The target was the Immunity protein 40 domain-containing protein from Selenomonas.

Target sequence: MDSKAIVPMEMLEKSISLKSIGFNELAWYGKDAIKAIEYLSNNGTLILGGDVYIISEQRIKLTYDSWYYIPTENRTHQENIDAAKEKAISYIQHFIRKNGNDYLYSIIF

Starting nanobody, numbered sequentially along the chain: QVQLQESGGGLVQPGGSLRLSCAASGTTIKNSYLGWYRQAPGKERELVASIAPGGRTLYAESVEGRFTISRDNVKNTLYLQMNSLKPEDTAMYYCRDKVRLSWGQGTQVTVSS

This is the structural model for those sequences.
Amino acid sequence: MDSKAIVPMEMLEKSISLKSIGFNELAWYGKDAIKAIEYLSNNGTLILGGDVYIISEQRIKLTYDSWYYIPTENRTHQENIDAAKEKAISYIQHFIRKNGNDYLYSIIF
Amino acid sequence: QVQLQESGGGLVQPGGSLRLSCAASGTTIKNSYLGWYRQAPGKERELVASIAPGGRTLYAESVEGRFTISRDNVKNTLYLQMNSLKPEDTAMYYCRDKVRLSWGQGTQVTVSS
Repeated sequence: MDSKAIVPMEMLEKSISLKSIGFNELAWYGKDAIKAIEYLSNNGTLILGGDVYIISEQRIKLTYDSWYYIPTENRTHQENIDAAKEKAISYIQHFIRKNGNDYLYSIIF
Repeated sequence: QVQLQESGGGLVQPGGSLRLSCAASGTTIKNSYLGWYRQAPGKERELVASIAPGGRTLYAESVEGRFTISRDNVKNTLYLQMNSLKPEDTAMYYCRDKVRLSWGQGTQVTVSS
């Protein structure tokens, strides 16, 4: 499976479409977003960032919260992948601890 | 401290074009995660377009094919080229570093029918 295959079918089935707020994009609850990030990173994908959405009673809204990772020249490509993964997972875990589980995360790579 | 200043808004007829600018100071925008947002009266502020570190872009479906986000690292400026404007594009437009919490004053775009 190449990086363009994106995520396994089971992860795709757990995704939430952002079409209701006008985007042809997918998002995941935090636990599933972390799994998607781990899968993508383990398959050589550099995670550049993501956006946070709140979901309540099936309604999705922007929170205006985001994270991003800036690759550095003093790291190898694999080191950048690993650092980006750790930044994304740490961000999501912190967000869950602070704000709870009613949030979705889109992933930019 | 990063400061972002929007400009380029105005009154335009349907089908017309405008180019919004967002001049940055206090940092370089080369590796920033930047976005254009808009807010019409009585509506929530929505993301219009974003550009990630590394250059990947994202567009709202309502503007895809008509709007283009870009960044000029030499001028340290973010742009939004808006073509084929429609009355529903009427809003106050804001640029933002998507990690920062503050908003500027914005620039008004009005598309008269």

All structures and outcomes here were predicted by computation, and none was tested in an experiment.

Step 1 changed the binder's Y to W at position 33, R to H at 96 and V to L at 99. The variant scored far below the starting design, which served as the first reference, and could not be placed reliably on the target. Binder Y33 had hydrogen-bonded to target D51 and binder R96 to the backbone of target Y64, while binder V99 lay against target W67 and Y68. No single mutation could be blamed.

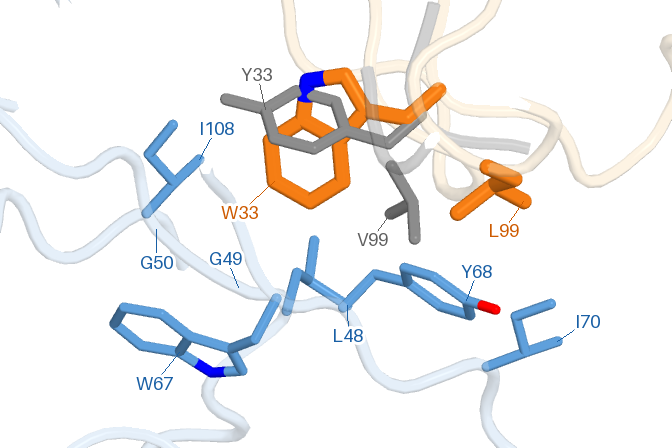
Y to W at position 33 and V to L at 99 near target W67, Y68 and I108, with old side chains gray, new ones orange and target residues blue. Dashes in these pictures mark polar contacts in a single prediction; the text goes by what most predictions agree on, which may be fewer bonds.

Step 2 combined S to G at position 32, Y to L at 33 and L to M at 101, and was predicted to bind far worse. No dependable complex emerged. Binder S32 had only grazed target Y68, and binder L101 had no lasting contact. Suspicion therefore fell on position 33, where leucine lacked both the hydroxyl and the ring that had met target D51, S66, Y68 and I108.

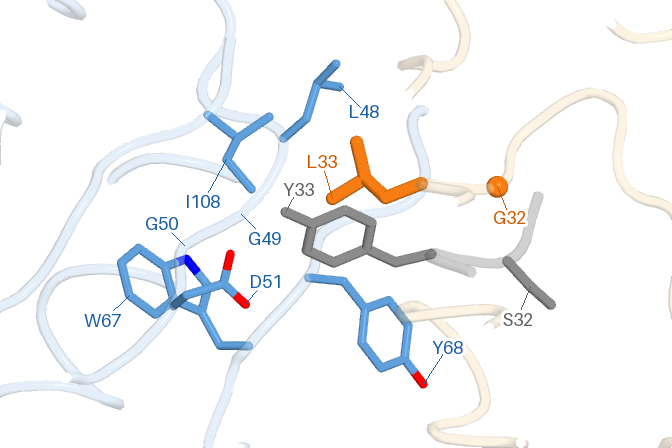
Y to L at position 33 and S to G at 32, beside target D51, Y68 and I108.

Step 3, V to S at position 99 in CDR3, scored far below the reference and left the binding mode uncertain. In this background, the binder may have depended on valine's nonpolar contact with target W67 and Y68.

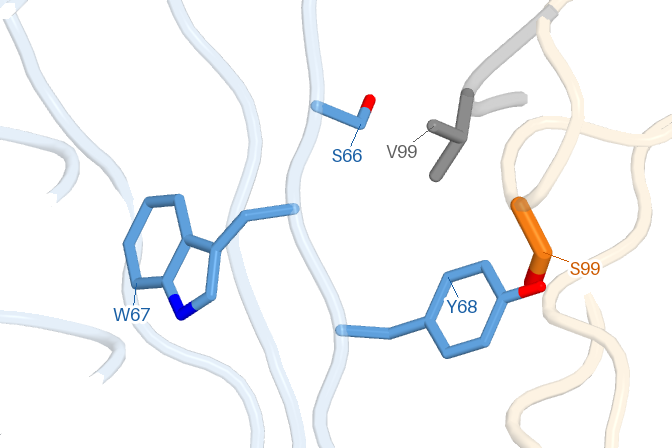
V to S at position 99, overlaid on the reference pose beside target S66, W67 and Y68.

In step 4, L to F at position 58 in CDR2 made predicted binding far worse, with no trustworthy placement. The leucine had rested against target F23 and E25, where a larger, rigid ring perhaps did not fit.

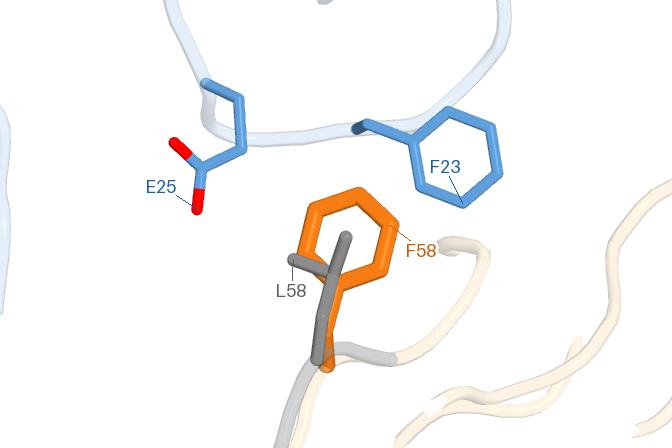
L to F at position 58, with target F23 and E25.

Step 5 introduced Y to M at position 59, K to T at 98 and V to M at 99. It scored far below the reference, and its orientation was unresolved. Threonine could not keep the salt bridge from binder K98 to target D51, a plausible cost, though not one separable from the other mutations. Binder Y59 had only brushed target F23.

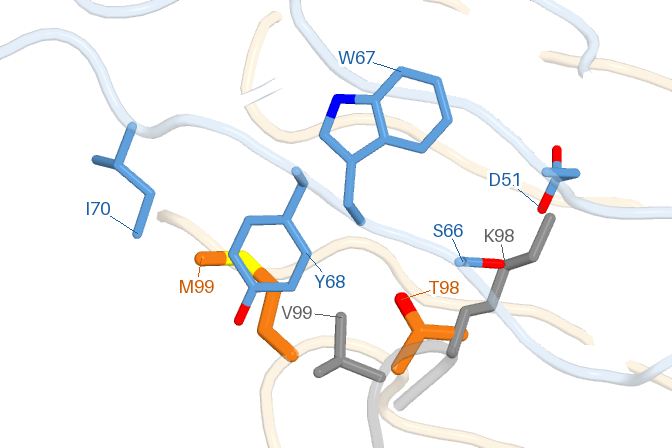
V to M at position 99 and K to T at 98, overlaid on the reference pose near target D51, W67 and Y68.

Step 6, V to T at position 99, was predicted to bind far worse and gave no reliable complex. Threonine has nearly valine's shape but swaps a methyl for a hydroxyl, suggesting that this reference tolerated polarity poorly beside target W67 and Y68.

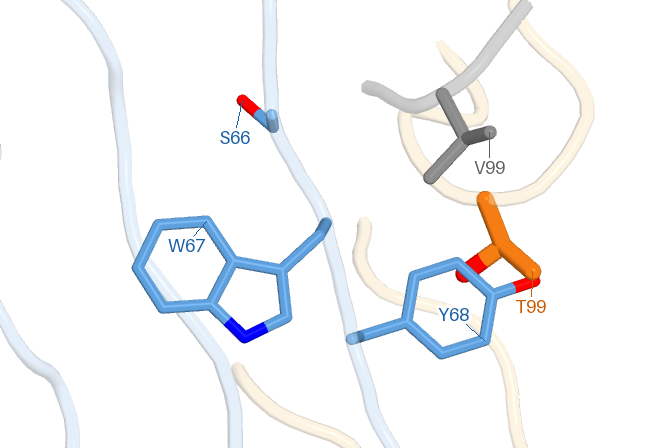
V to T at position 99, superimposed on the reference pose with target S66, W67 and Y68.

Step 7 changed K to Q at position 98 in CDR3 and scored far below the reference, without a settled pose. Glutamine is long and polar but neutral, so the result pointed to the importance of lysine's charge opposite target D51.

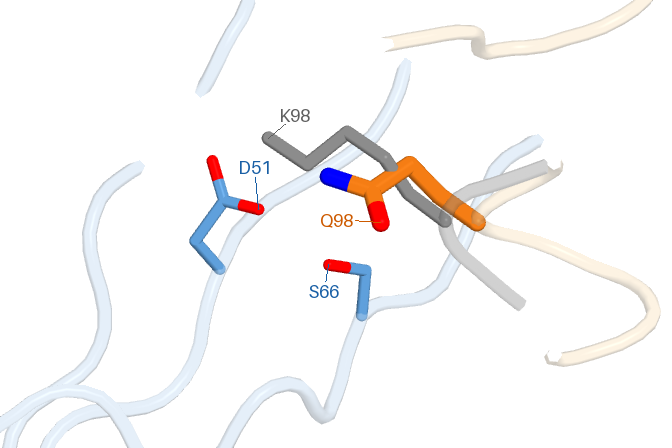
K to Q at position 98, overlaid on the reference pose beside target D51 and S66.

With N to Q at position 31, S to F at 32 and K to F at 98, step 8 was predicted to bind far worse. The new contacts could not be established. Binder N31 had lain against target I70, and the CDR1 mutations may have contributed, but losing the charge paired with target D51 could have been enough.

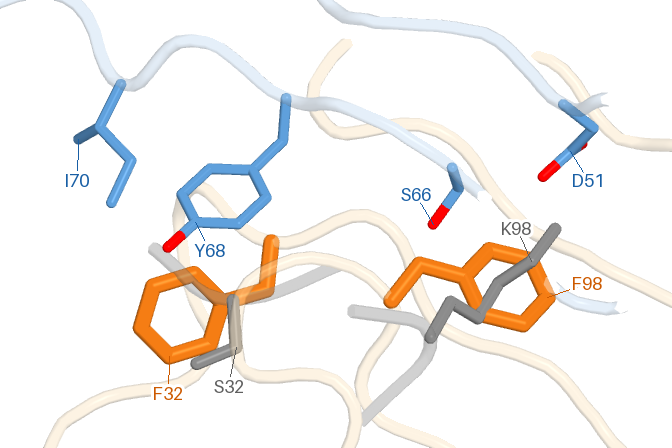
K to F at position 98 and S to F at 32, near target D51, S66, Y68 and I70.

Step 9 made Y to S at position 33, Y to G at 59 and L to V at 101. It scored far below the reference and had no convincing placement. Of the replaced residues only binder Y33 had substantial contacts, making the loss of its ring the likeliest cause, though an unproven one.

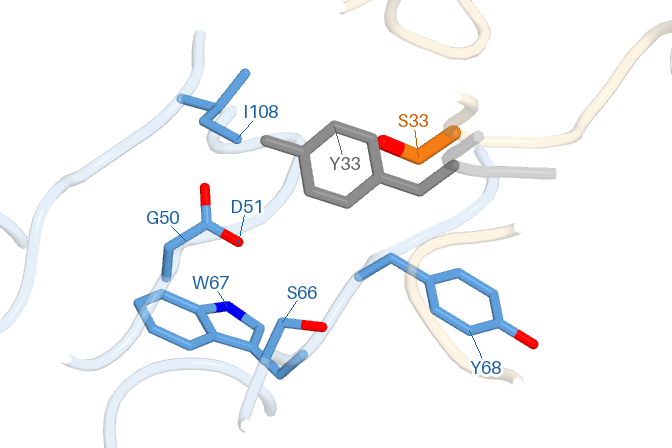
Y to S at position 33, among target D51, S66, Y68 and I108.

Step 10 brought together S to R at position 32, G to D at 55 and V to S at 99. It scored above the reference, and all three mutations were carried forward. Binder R32 still only grazed target Y68, binder D55 made no persistent contact, and binder S99 kept target Y68 but lost W67. Elsewhere, binder R96 and K98 gained packing against target Y64 and S66 respectively, while binder R56 lost its salt bridge to target E25. These contacts did not clearly explain the gain. Since the same serine alone had fared badly, one or both companion mutations apparently compensated.

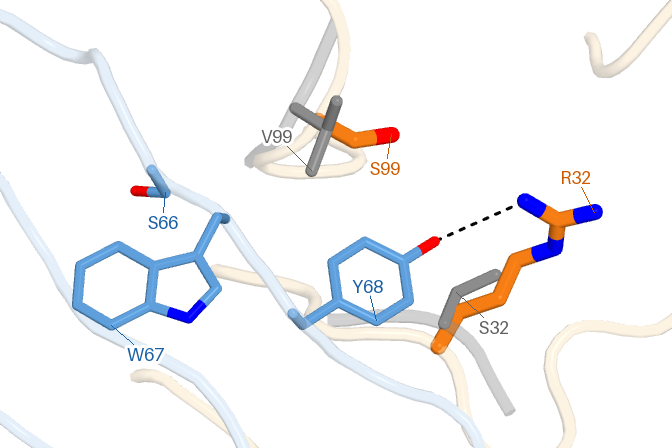
V to S at position 99 and S to R at 32, with target S66, W67 and Y68.

Step 11 changed Y to N at position 33, R to I at 96 and K to Y at 98, and was predicted to bind far worse than the new reference. No credible pose remained. The side chains that had bonded to target D51 and the Y64 backbone were all replaced together, probably removing the interface's polar anchors.

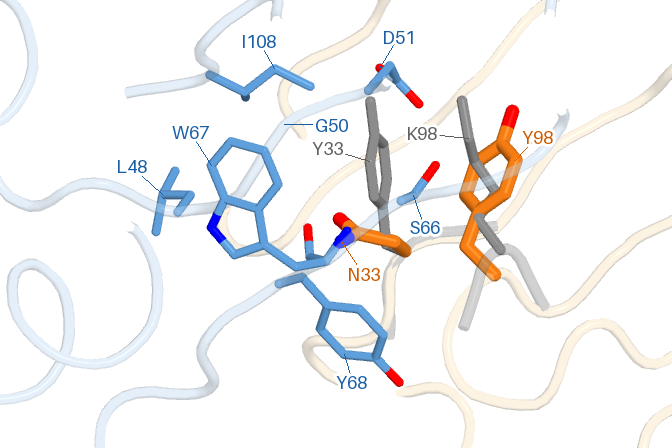
Y to N at position 33 and K to Y at 98, overlaid on the reference pose near target D51, S66 and Y68.

Step 12 introduced R to A at position 32, G to F at 54 and S to M at 99. The variant was predicted to bind better and became the reference. Binder A32 settled against target Y68, and binder M99 reached both target W67 and Y68. In CDR2, where glycine had made no stable contact, F54 covered target L46, L48 and P71, while binder P53 lost touch with target Y68. Burying more nonpolar surface probably helped, although the credit could not be divided among the mutations.

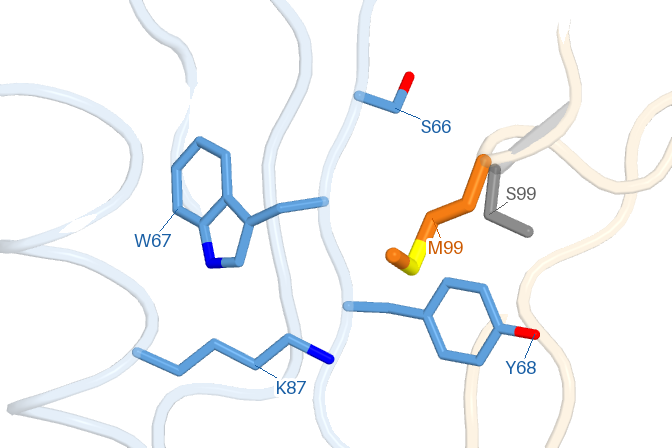
S to M at position 99, beside target S66, W67, Y68 and K87.

Step 13, P to A at position 53 in CDR2, scored above the reference and was kept. Alanine retained proline's contact with target L48 and added P71. Binder Y33, Y37 and A52 also gained contacts with target G50, L62 and L48 respectively. Removing proline's constraining ring may have let the loop, and the binder around it, sit more closely.

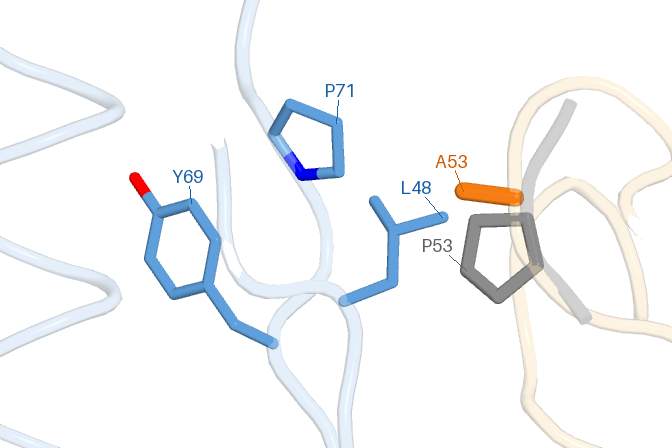
P to A at position 53, with target L48, Y69 and P71.

Step 14, A to V at position 52 in CDR2, scored about level with the reference and was not adopted. Both side chains touched target L48 and I108. Binder N31 picked up target I70, but binder Y33, Y37 and R56 lost their packing with target G50, L62 and I108 respectively. The extra bulk seemed to redistribute contacts without improving the fit.

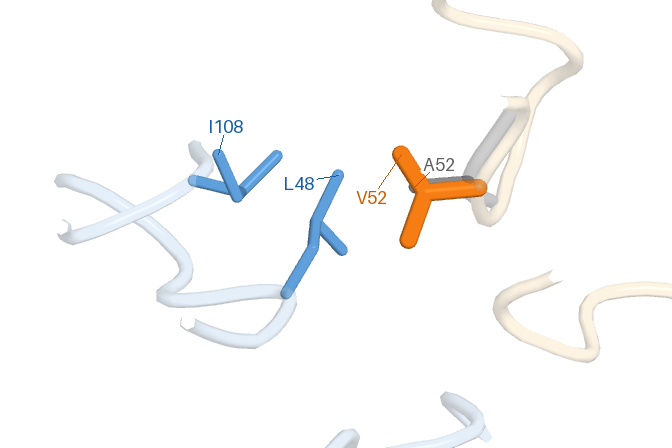
A to V at position 52, next to target L48 and I108.

Step 15 combined R to I at position 56, Y to V at 59 and K to S at 98. It was predicted to bind worse, so the reference stood. By now binder R56 had been hydrogen-bonding to the backbones of target M1 and F109 and lying against L48 and I108; isoleucine kept only the L48 contact. Binder S98 hydrogen-bonded to target S66 but gave up the D51 salt bridge, and position 59 stayed marginal. Either loss of polar bonds could have explained the decline.

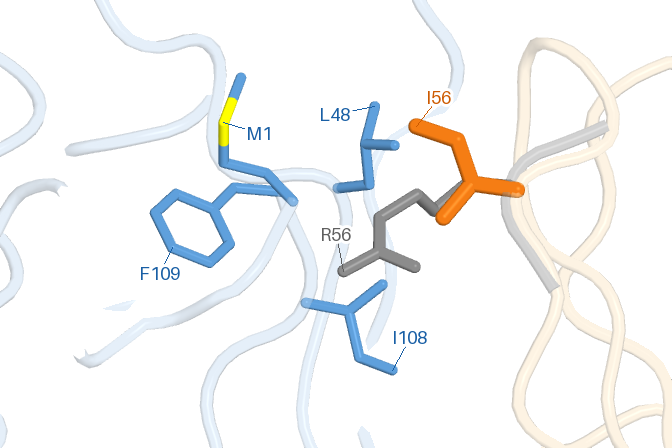
R to I at position 56, with target M1, L48, I108 and F109.

Step 16, K to Y at position 98, scored far below the reference and was discarded. Tyrosine lay against target S66, W67 and Y68, but the salt bridge to D51 was gone. Binder Y33 also lost target G50, and binder A52 and R56 lost target I108. Broader aromatic contact apparently could not replace the charge pair, and the ring may have disturbed the surrounding fit.

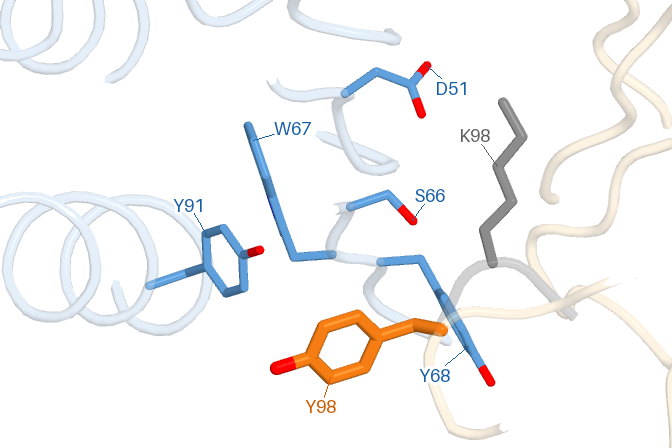
K to Y at position 98, near target D51, S66, W67 and Y68.

The best design was that of step 13, predicted to bind far better than the start and with a confidently modelled interface. It carried S to A at position 32, P to A at 53, G to F at 54, G to D at 55 and V to M at 99.

Final sequence: QVQLQESGGGLVQPGGSLRLSCAASGTTIKNAYLGWYRQAPGKERELVASIAAFDRTLYAESVEGRFTISRDNVKNTLYLQMNSLKPEDTAMYYCRDKMRLSWGQGTQVTVSS

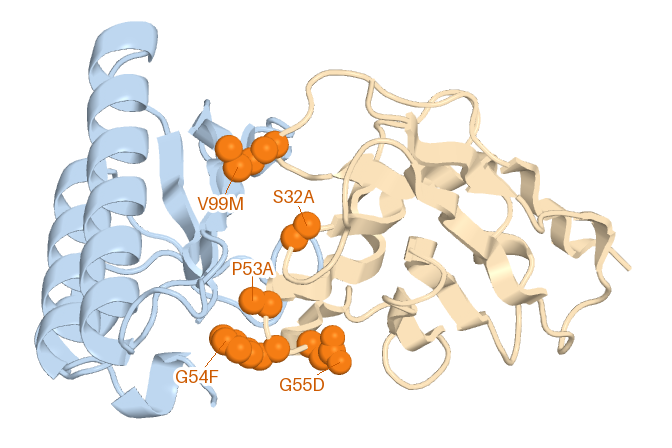
The whole final complex, with the target pale blue, the binder pale orange and side chains that differ from the start as orange spheres.

The predictions favored a binder that met target D51 with a hydrogen-bonding tyrosine at position 33 and a positively charged lysine at 98. Every variant replacing either scored lower, though only position 98 was tested alone. Binder R56 and R96 bonded to the target's backbone. The binder's framework also carried part of the interface, with Y37, R45 and W103 around target Y64, binder L47 against target F23, and binder E44 paired with target K61.

Around those anchors, the predictions favored nonpolar side chains of suitable size: alanine over proline at 53 and, as a group, alanine at 32, phenylalanine at 54 over target L46, L48 and P71, and methionine at 99 against target W67 and Y68. Extra bulk at binder position 52 offered nothing. The changes to avoid were losing Y33 or the charge at 98 and, at least in the starting background, enlarging L58 to phenylalanine or making position 99 small and polar on its own.